# A minibinder against a DUF922 domain-containing protein

The target was a DUF922 domain-containing protein from Bacteroidota, possibly a single domain of it. Its binding site combined a β-sheet face and edge with neighbouring loops and helices.

Target sequence: MNLKLFFILSIVFLLSFKPDNEKEIVSWKLERPLTWDDFKGKPERRFAAASTSYDILKAVNKGTTKTATIKIEAVFFCQSSWKKKSWINEQVLEHEQKHFDIVELYARKLRKKIKETTFTSFEDLNLKIDAMYDVNDKEMDKYQDLYDEETDGSMNGDKQREWMAKIMKEIKALDAYKETTLQISFTK

Starting sequence of the 66-residue binder: RSRDPSREELALALARLAQEMFAAPGITIDREAALSFFDRALSSSDATRFELSVGDVPILFSARRR

Predicted starting complex, target first:
């Protein structure tokens, strides 16, 4: 609680808005793989050919007195993701794509956990989902670290192939949770 | 391997997420107002939870801890 701050702003006007920010932020979609044109950031001076910046974003809206709408989305940040143009190739892109695929995997795991949970009120939902989000994020970080460690950042080809198959199999196993928007009804 | 997003990118992503939550015919969230809100919120703290009210309807946001 004390490590978090709530900001409140009332927005009076709403205007129609095109998703111009897709060029800056990519939402995960099976049919929209990353390309090197998506990596627009300034390269860092470290031993890596590329770096992927990502997040799982959560928004929770109180719908009616007995419902809530939740949106959970895996996103890639183009301006904070970078490449060293002379060091990159297709194998490196496949490696970076899997970093983003892991974000979707954990977005689906979070959606599943939420749908399997009973919520008694909007306050109960917020408390439980905040805790689930934090645990899920830490688990994703461990999975991401293990992926890089075992594949040696893509340099271990056998492990890279093994991990790529594992990640996509796990995502497919969670296809029931691919929808980013959840409608939740409170019970009692 | 992974890199944290810039404040501006995160603010934009959160603003886009807010717009997606309220998408209705003829009603959208003002992009610049939402972006300004999240940019100010993120610059003033390391907070990972935010509340944006659209009229009387609160939306609670979370992003990864940094």

All structures and effects described here came from computational prediction of the interface, not from measurement.

The binder's N-terminal loop ran beside target T52, and its helix 1 lay across target I25, L57, A59 and F77. Its strand 2 paired with target K58 and V60, leading into a tail near target D137 and D141. Each round made changes to the parent sequence, the best design so far, which was replaced only when a variant ranked higher.

## Helix 1 and the C-terminal segment

Round 1 assessed R16Q/R64P/R66I; the binder was predicted to underperform the parent sequence. No reliable pose emerged. Binder R16 had hydrogen-bonded to target I25 and S27, and R64 had formed salt bridges with target D137 and D141. Removing positive charge beside this acidic patch may have hurt, as may proline's missing backbone NH.

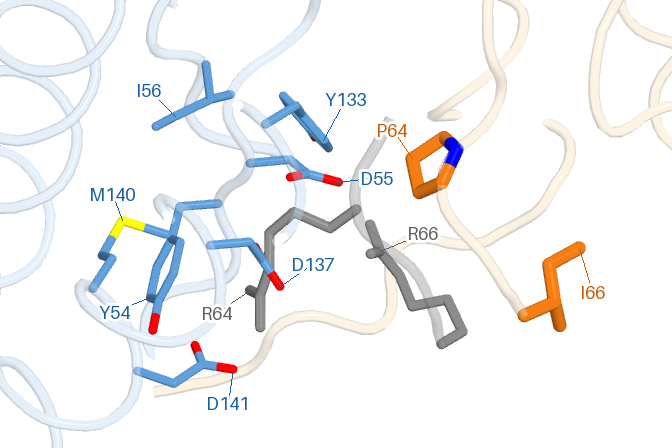
R64P/R66I near target D55, D137 and D141, with old side chains gray, new ones orange and target residues blue. Each close-up shows one of several predicted models, with close polar atoms joined by dashes; the description keeps to bonds found in a majority of the models.

In round 2, the predicted consequence of E9A/L12R for complex formation was a loss. The variant could not be placed with confidence. Binder E9 had hydrogen-bonded to the backbone of target C78, Q79 and S80, which an alanine side chain cannot do. Arginine also put a charge where binder L12 had rested against target I25.

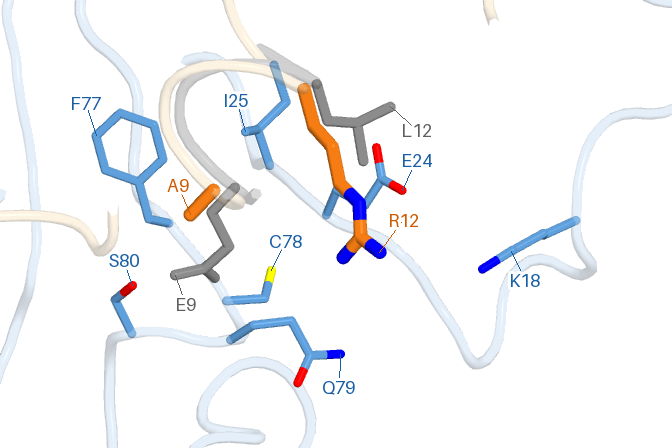
E9A/L12R beside target E24, I25, F77 and S80.

The D30T/S53Y/G55V/L60A form of the binder, in round 3, was expected to grip the target less tightly. Its placement was uncertain. Of these positions, only L60 had made steady contact, leaning on target F122 and N126. Alanine has less reach, but the other changes might have disturbed the binder's fold.

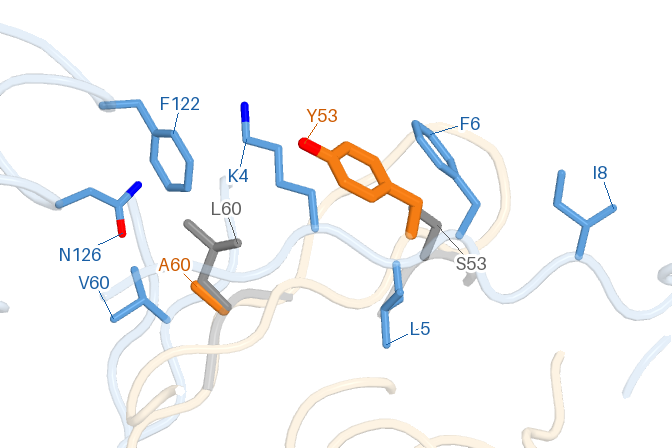
L60A and S53Y, with target residues including V60, F122 and N126.

Round 4 assessed E9L/F61I; the binder fell far behind the parent sequence in the prediction. No dependable complex was modelled. Leucine offered no side-chain hydrogen bonds to the target's S80 region, and isoleucine replaced the binder ring that had covered target A59.

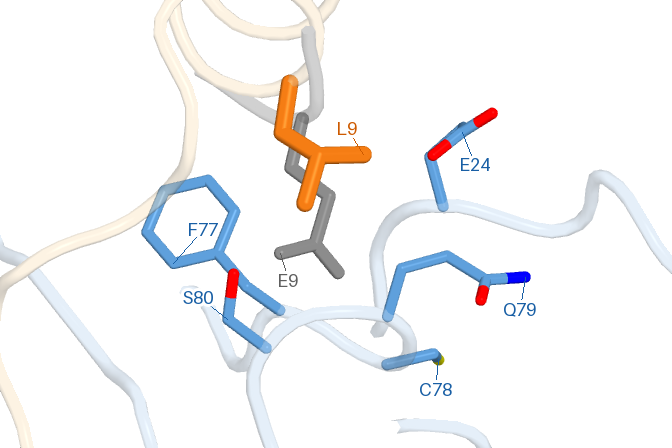
E9L beside target F77, C78, Q79 and S80.

## The N-terminal loop and strand 2

In round 5, R3L/F37L/S45W/I59H brought a large predicted loss in complex formation. The binding mode was unresolved. Binder R3 had formed a salt bridge with target E44, impossible for leucine, while I59 had touched target N61. Neither F37 nor S45 had steadily contacted the target.

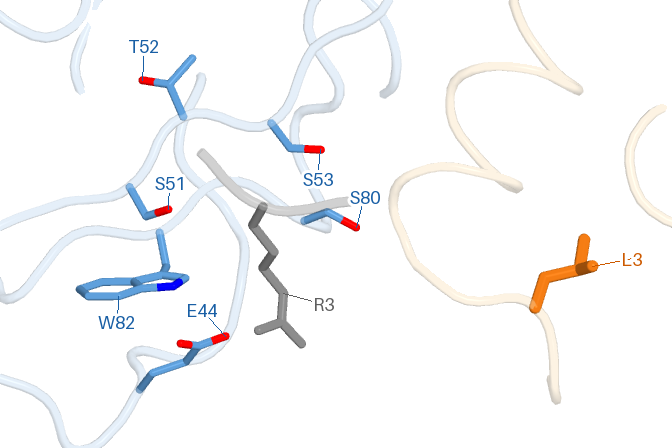
R3L laid onto the parent's pose, near target E44, T52 and S80.

The R1G/S2T/E9D/L60I form, in round 6, was predicted to grip more tightly and became the parent sequence. Binder G1 gave up arginine's salt bridge to target D145, but its backbone kept the bond to target T52 and added bonds to E96 and H99. Binder T2 still lay against target Y54, now also touching H99 and bonding through its backbone to R46 and S51. The small glycine may have let the terminus settle closer.

Elsewhere, binder D9 retained target F77 and S80 but lost C78 and Q79. Binder I60 kept its backbone pairing with target V60 while losing F122 and N126, and binder E20 gained a salt bridge with target K71. No single change could be credited.

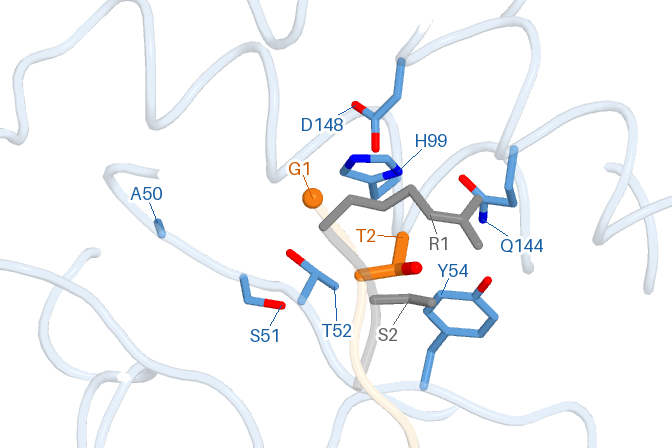
R1G/S2T among target S51, T52, Y54 and H99.

## Helix 1 on the sheet face

Round 7 assessed L17Y/F61T; the binder was predicted to perform far below the parent sequence. No trustworthy pose was found. Binder L17 had nestled against target L57, A59 and K71, where tyrosine may have been too bulky. Threonine also offered less nonpolar surface to target A59 than F61 had.

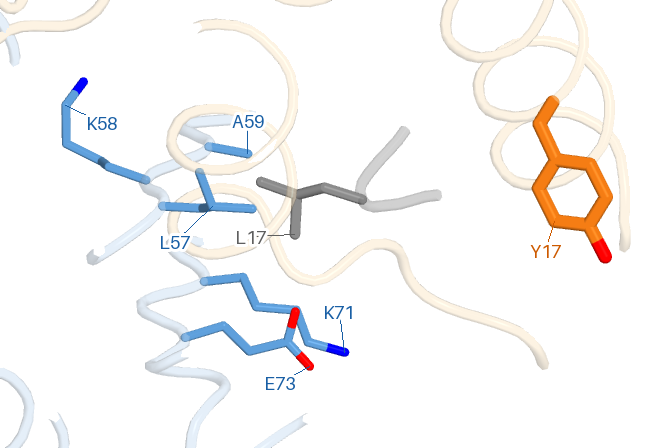
L17Y laid onto the parent's pose, near target L57, A59 and K71.

For R16K/L17I/R31Y/I60N, in round 8, the computed effect on complex formation was a loss. Binder K16 kept the hydrogen bond to target S27 and gained a salt bridge with E73, but lost arginine's packing and hydrogen bonding with I25. Binder I17 kept leucine's partners, Y31 only grazed target N21, and N60 added a hydrogen bond to target N126. The new polar contacts may not have repaid the loss at I25.

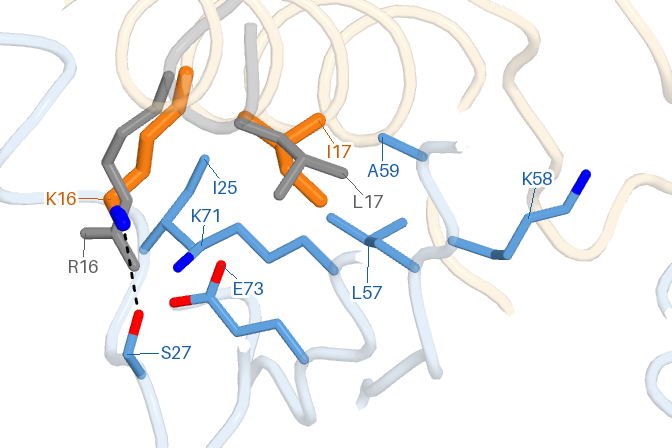
L17I/R16K beside target I25, S27, L57 and E73.

The D9E/F22Y form, in round 9, was modelled as gripping far more tightly and became the parent sequence. The longer binder E9 again reached the backbone of target C78 and Q79, despite lying near the like-charged target E24. Binder L12 also packed against target E24 and I25. Position 22 made no steady target contact before or after, so glutamate's reach was the visible explanation, although Y22 could have acted through the binder's fold.

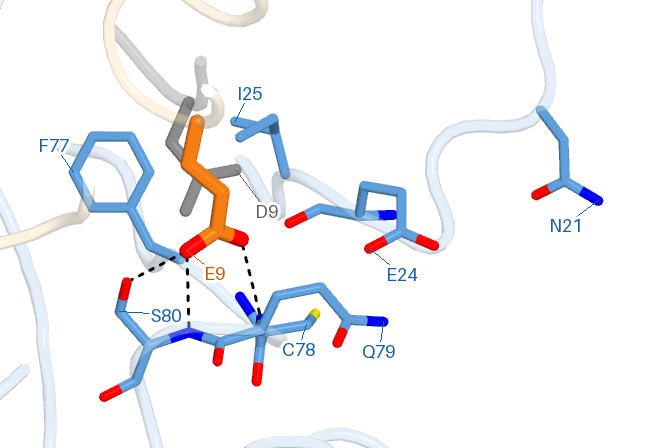
D9E beside target E24, C78, Q79 and S80.

Round 10 assessed L17K/R31F/I60K/R66H; the binder was predicted to underperform the parent sequence by a wide margin. Its position could not be established. Lysines replaced nonpolar binder residues facing target L57 and F122, plausibly forcing charge into greasy surroundings. Binder R66 had also formed a salt bridge with target D141, which a mostly neutral histidine would support poorly.

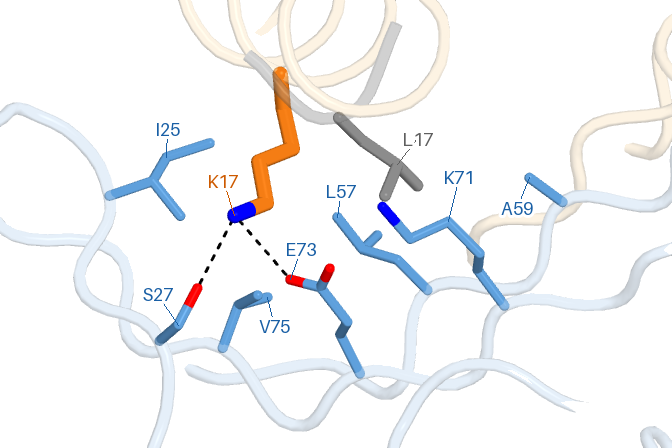
L17K among target L57, A59, K71 and V75.

## Around the target's S80 and its acidic helix

In round 11, E9G/Q19M/R31H/R64M meant a large predicted loss for complex formation. No convincing arrangement emerged. Glycine removed the binder carboxylate facing target S80 and tends to loosen helices, while methionine removed the charge facing target D137 and D141. Binder positions 19 and 31 had lacked steady contacts.

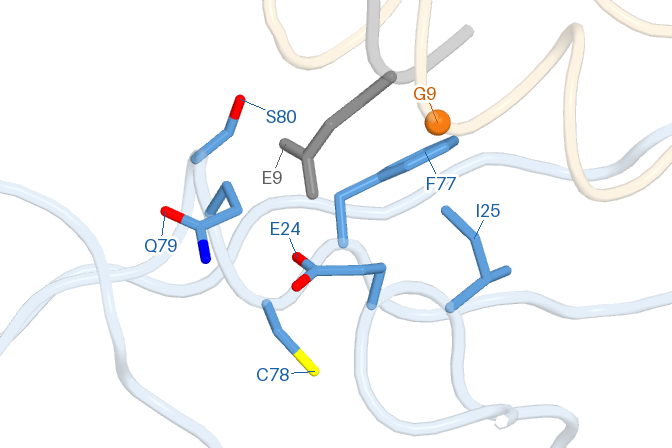
E9G laid onto the parent's pose, near target F77, Q79 and S80.

The E9D/S62D form, in round 12, was expected to grip less tightly. Binder D9 kept target F77 and a hydrogen bond to S80, but lost the bonds to the target backbone. Binder D62 gained a salt bridge with target K58 yet sat near target D130, whose salt bridge with binder R49 disappeared. Repulsion at D130 may therefore have contributed.

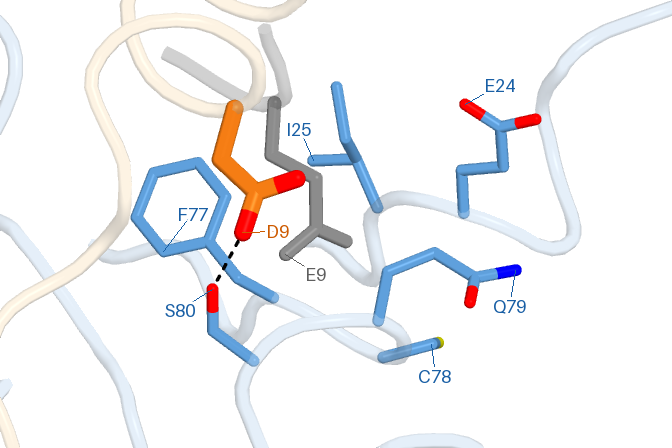
E9D beside target E24, F77, Q79 and S80.

Round 13 assessed P5L/D30S/R49K; the binder ranked far below the parent sequence in the prediction. Its docking was uncertain. Binder P5 had rested on target F77 and probably stiffened the loop. Lysine kept the charge of binder R49 but perhaps not its reach to target D130, while binder D30 had no steady contact to lose.

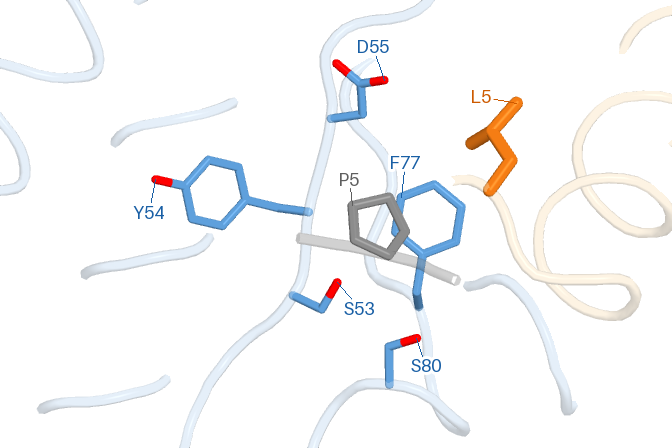
P5L laid onto the parent's pose, near target Y54, F77 and S80.

## The N-terminal loop and the helices

In round 14, the predicted result of G1N/P5V/E20Y/R31L was a large loss in complex formation. No pose could be trusted. Asparagine added bulk where binder G1 had bonded to target A50, T52 and E96. Valine replaced the proline on target F77, and tyrosine could not reproduce binder E20's salt bridge with target K71.

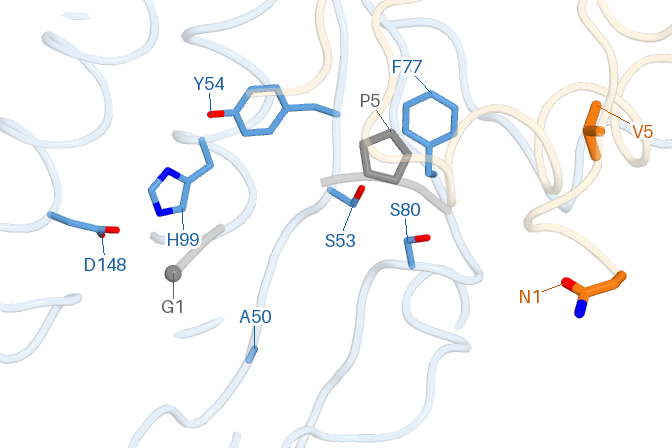
G1N/P5V laid onto the parent's pose, near target A50, F77 and H99.

The E9D/P25A/R31F form, in round 15, was predicted to grip more tightly and became the parent sequence. Binder F31 packed against target P19, a nonpolar contact that arginine had not made, while position 25 stayed clear of the target. Binder D9 lost target C78 and Q79 but held F77 and S80, and no longer sat close to E24. The backbones of binder G1 and R3 regained bonds to target H99 and S51, respectively. Since E9D had accompanied both gains and a loss, its value probably depended on context.

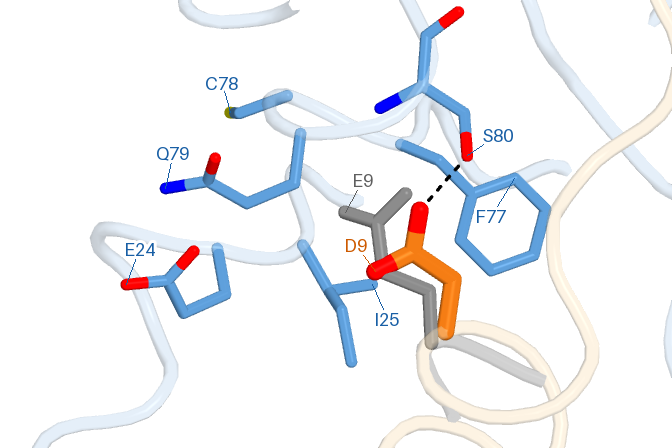
E9D near target E24, I25, F77 and S80.

Round 16 assessed T2N/R16S/F61D; the binder was predicted to do far worse than the parent sequence. The complex was not reliably defined. Binder T2 had packed against target Y54 and H99. Serine was probably too short to span target I25, S27 and E73 as R16 had, and aspartate put a charge at the position facing nonpolar target A59.

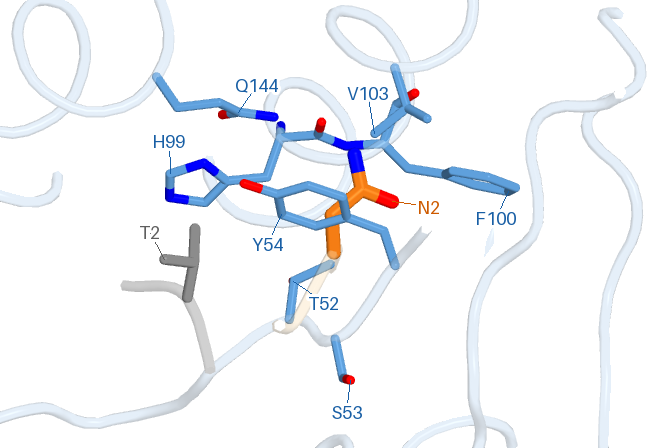
T2N laid onto the parent's pose, near target T52, Y54 and H99.

For R3D/D9L/L12H/A13T, in round 17, the computed effect on complex formation was a large loss. Binder D3 lost all steady contact, plausibly repelled by arginine's former partner, target E44, and binder G1 lost its bonds to target T52, E96 and H99. Binder L9 touched target F77 but no longer bonded to S80. H12 made no steady contact, while T13 kept alanine's packing on target I25 and F77. New contacts at the binder's tail did not compensate.

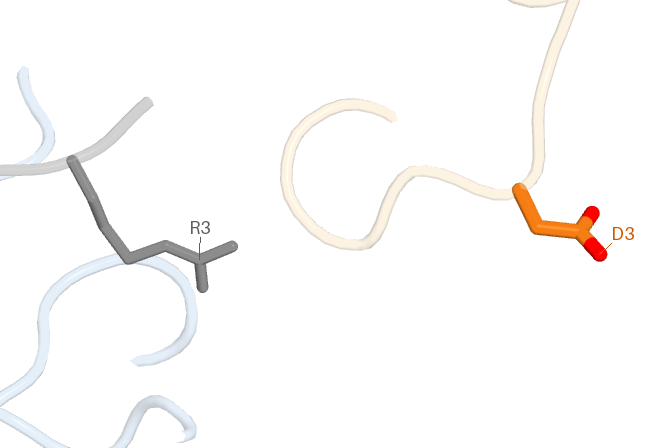
R3D, with the old binder laid onto the new pose and no target residue close enough to draw.

## The whole interface

The best design came from round 15 and carried R1G/S2T/E9D/F22Y/P25A/R31F/L60I relative to the start. It was predicted to bind far better than the starting design, with a confidently modelled interface.

Its sequence: GTRDPSREDLALALARLAQEMYAAAGITIDFEAALSFFDRALSSSDATRFELSVGDVPIIFSARRR

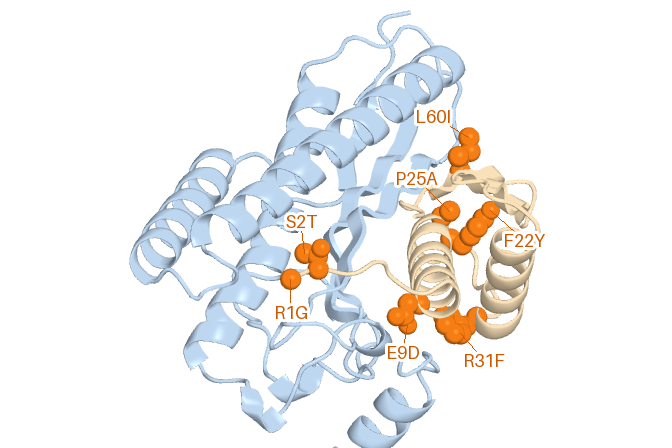
The final complex, with the target pale blue, the binder pale orange and side chains differing from the start as orange spheres.

Because changes always came in groups, preferences at single positions remained inferences. The predictions favored a binder N-terminus with small G1 and T2 near target T52 and H99, R3 paired with target E44, and P5 on target F77. Binder position 9 did best with a carboxylate, aspartate or glutamate, facing target S80. Along helix 1, the favored designs kept R16 beside target I25 and S27, medium-sized nonpolar L17 on L57 and A59, and E20 beside K71. Binder F31 added packing on target P19.

On strand 2, the predictions favored backbone pairing with target K58 and V60, nonpolar binder residues at 60 and 61, and neutral S62. Binder arginines 49, 64 and 66 complemented target D130, D137 and D141. They argued against losing the carboxylate at binder position 9, putting bulk or charge at 17, removing the arginines that met acidic residues, and placing binder acids near target E44 or D130.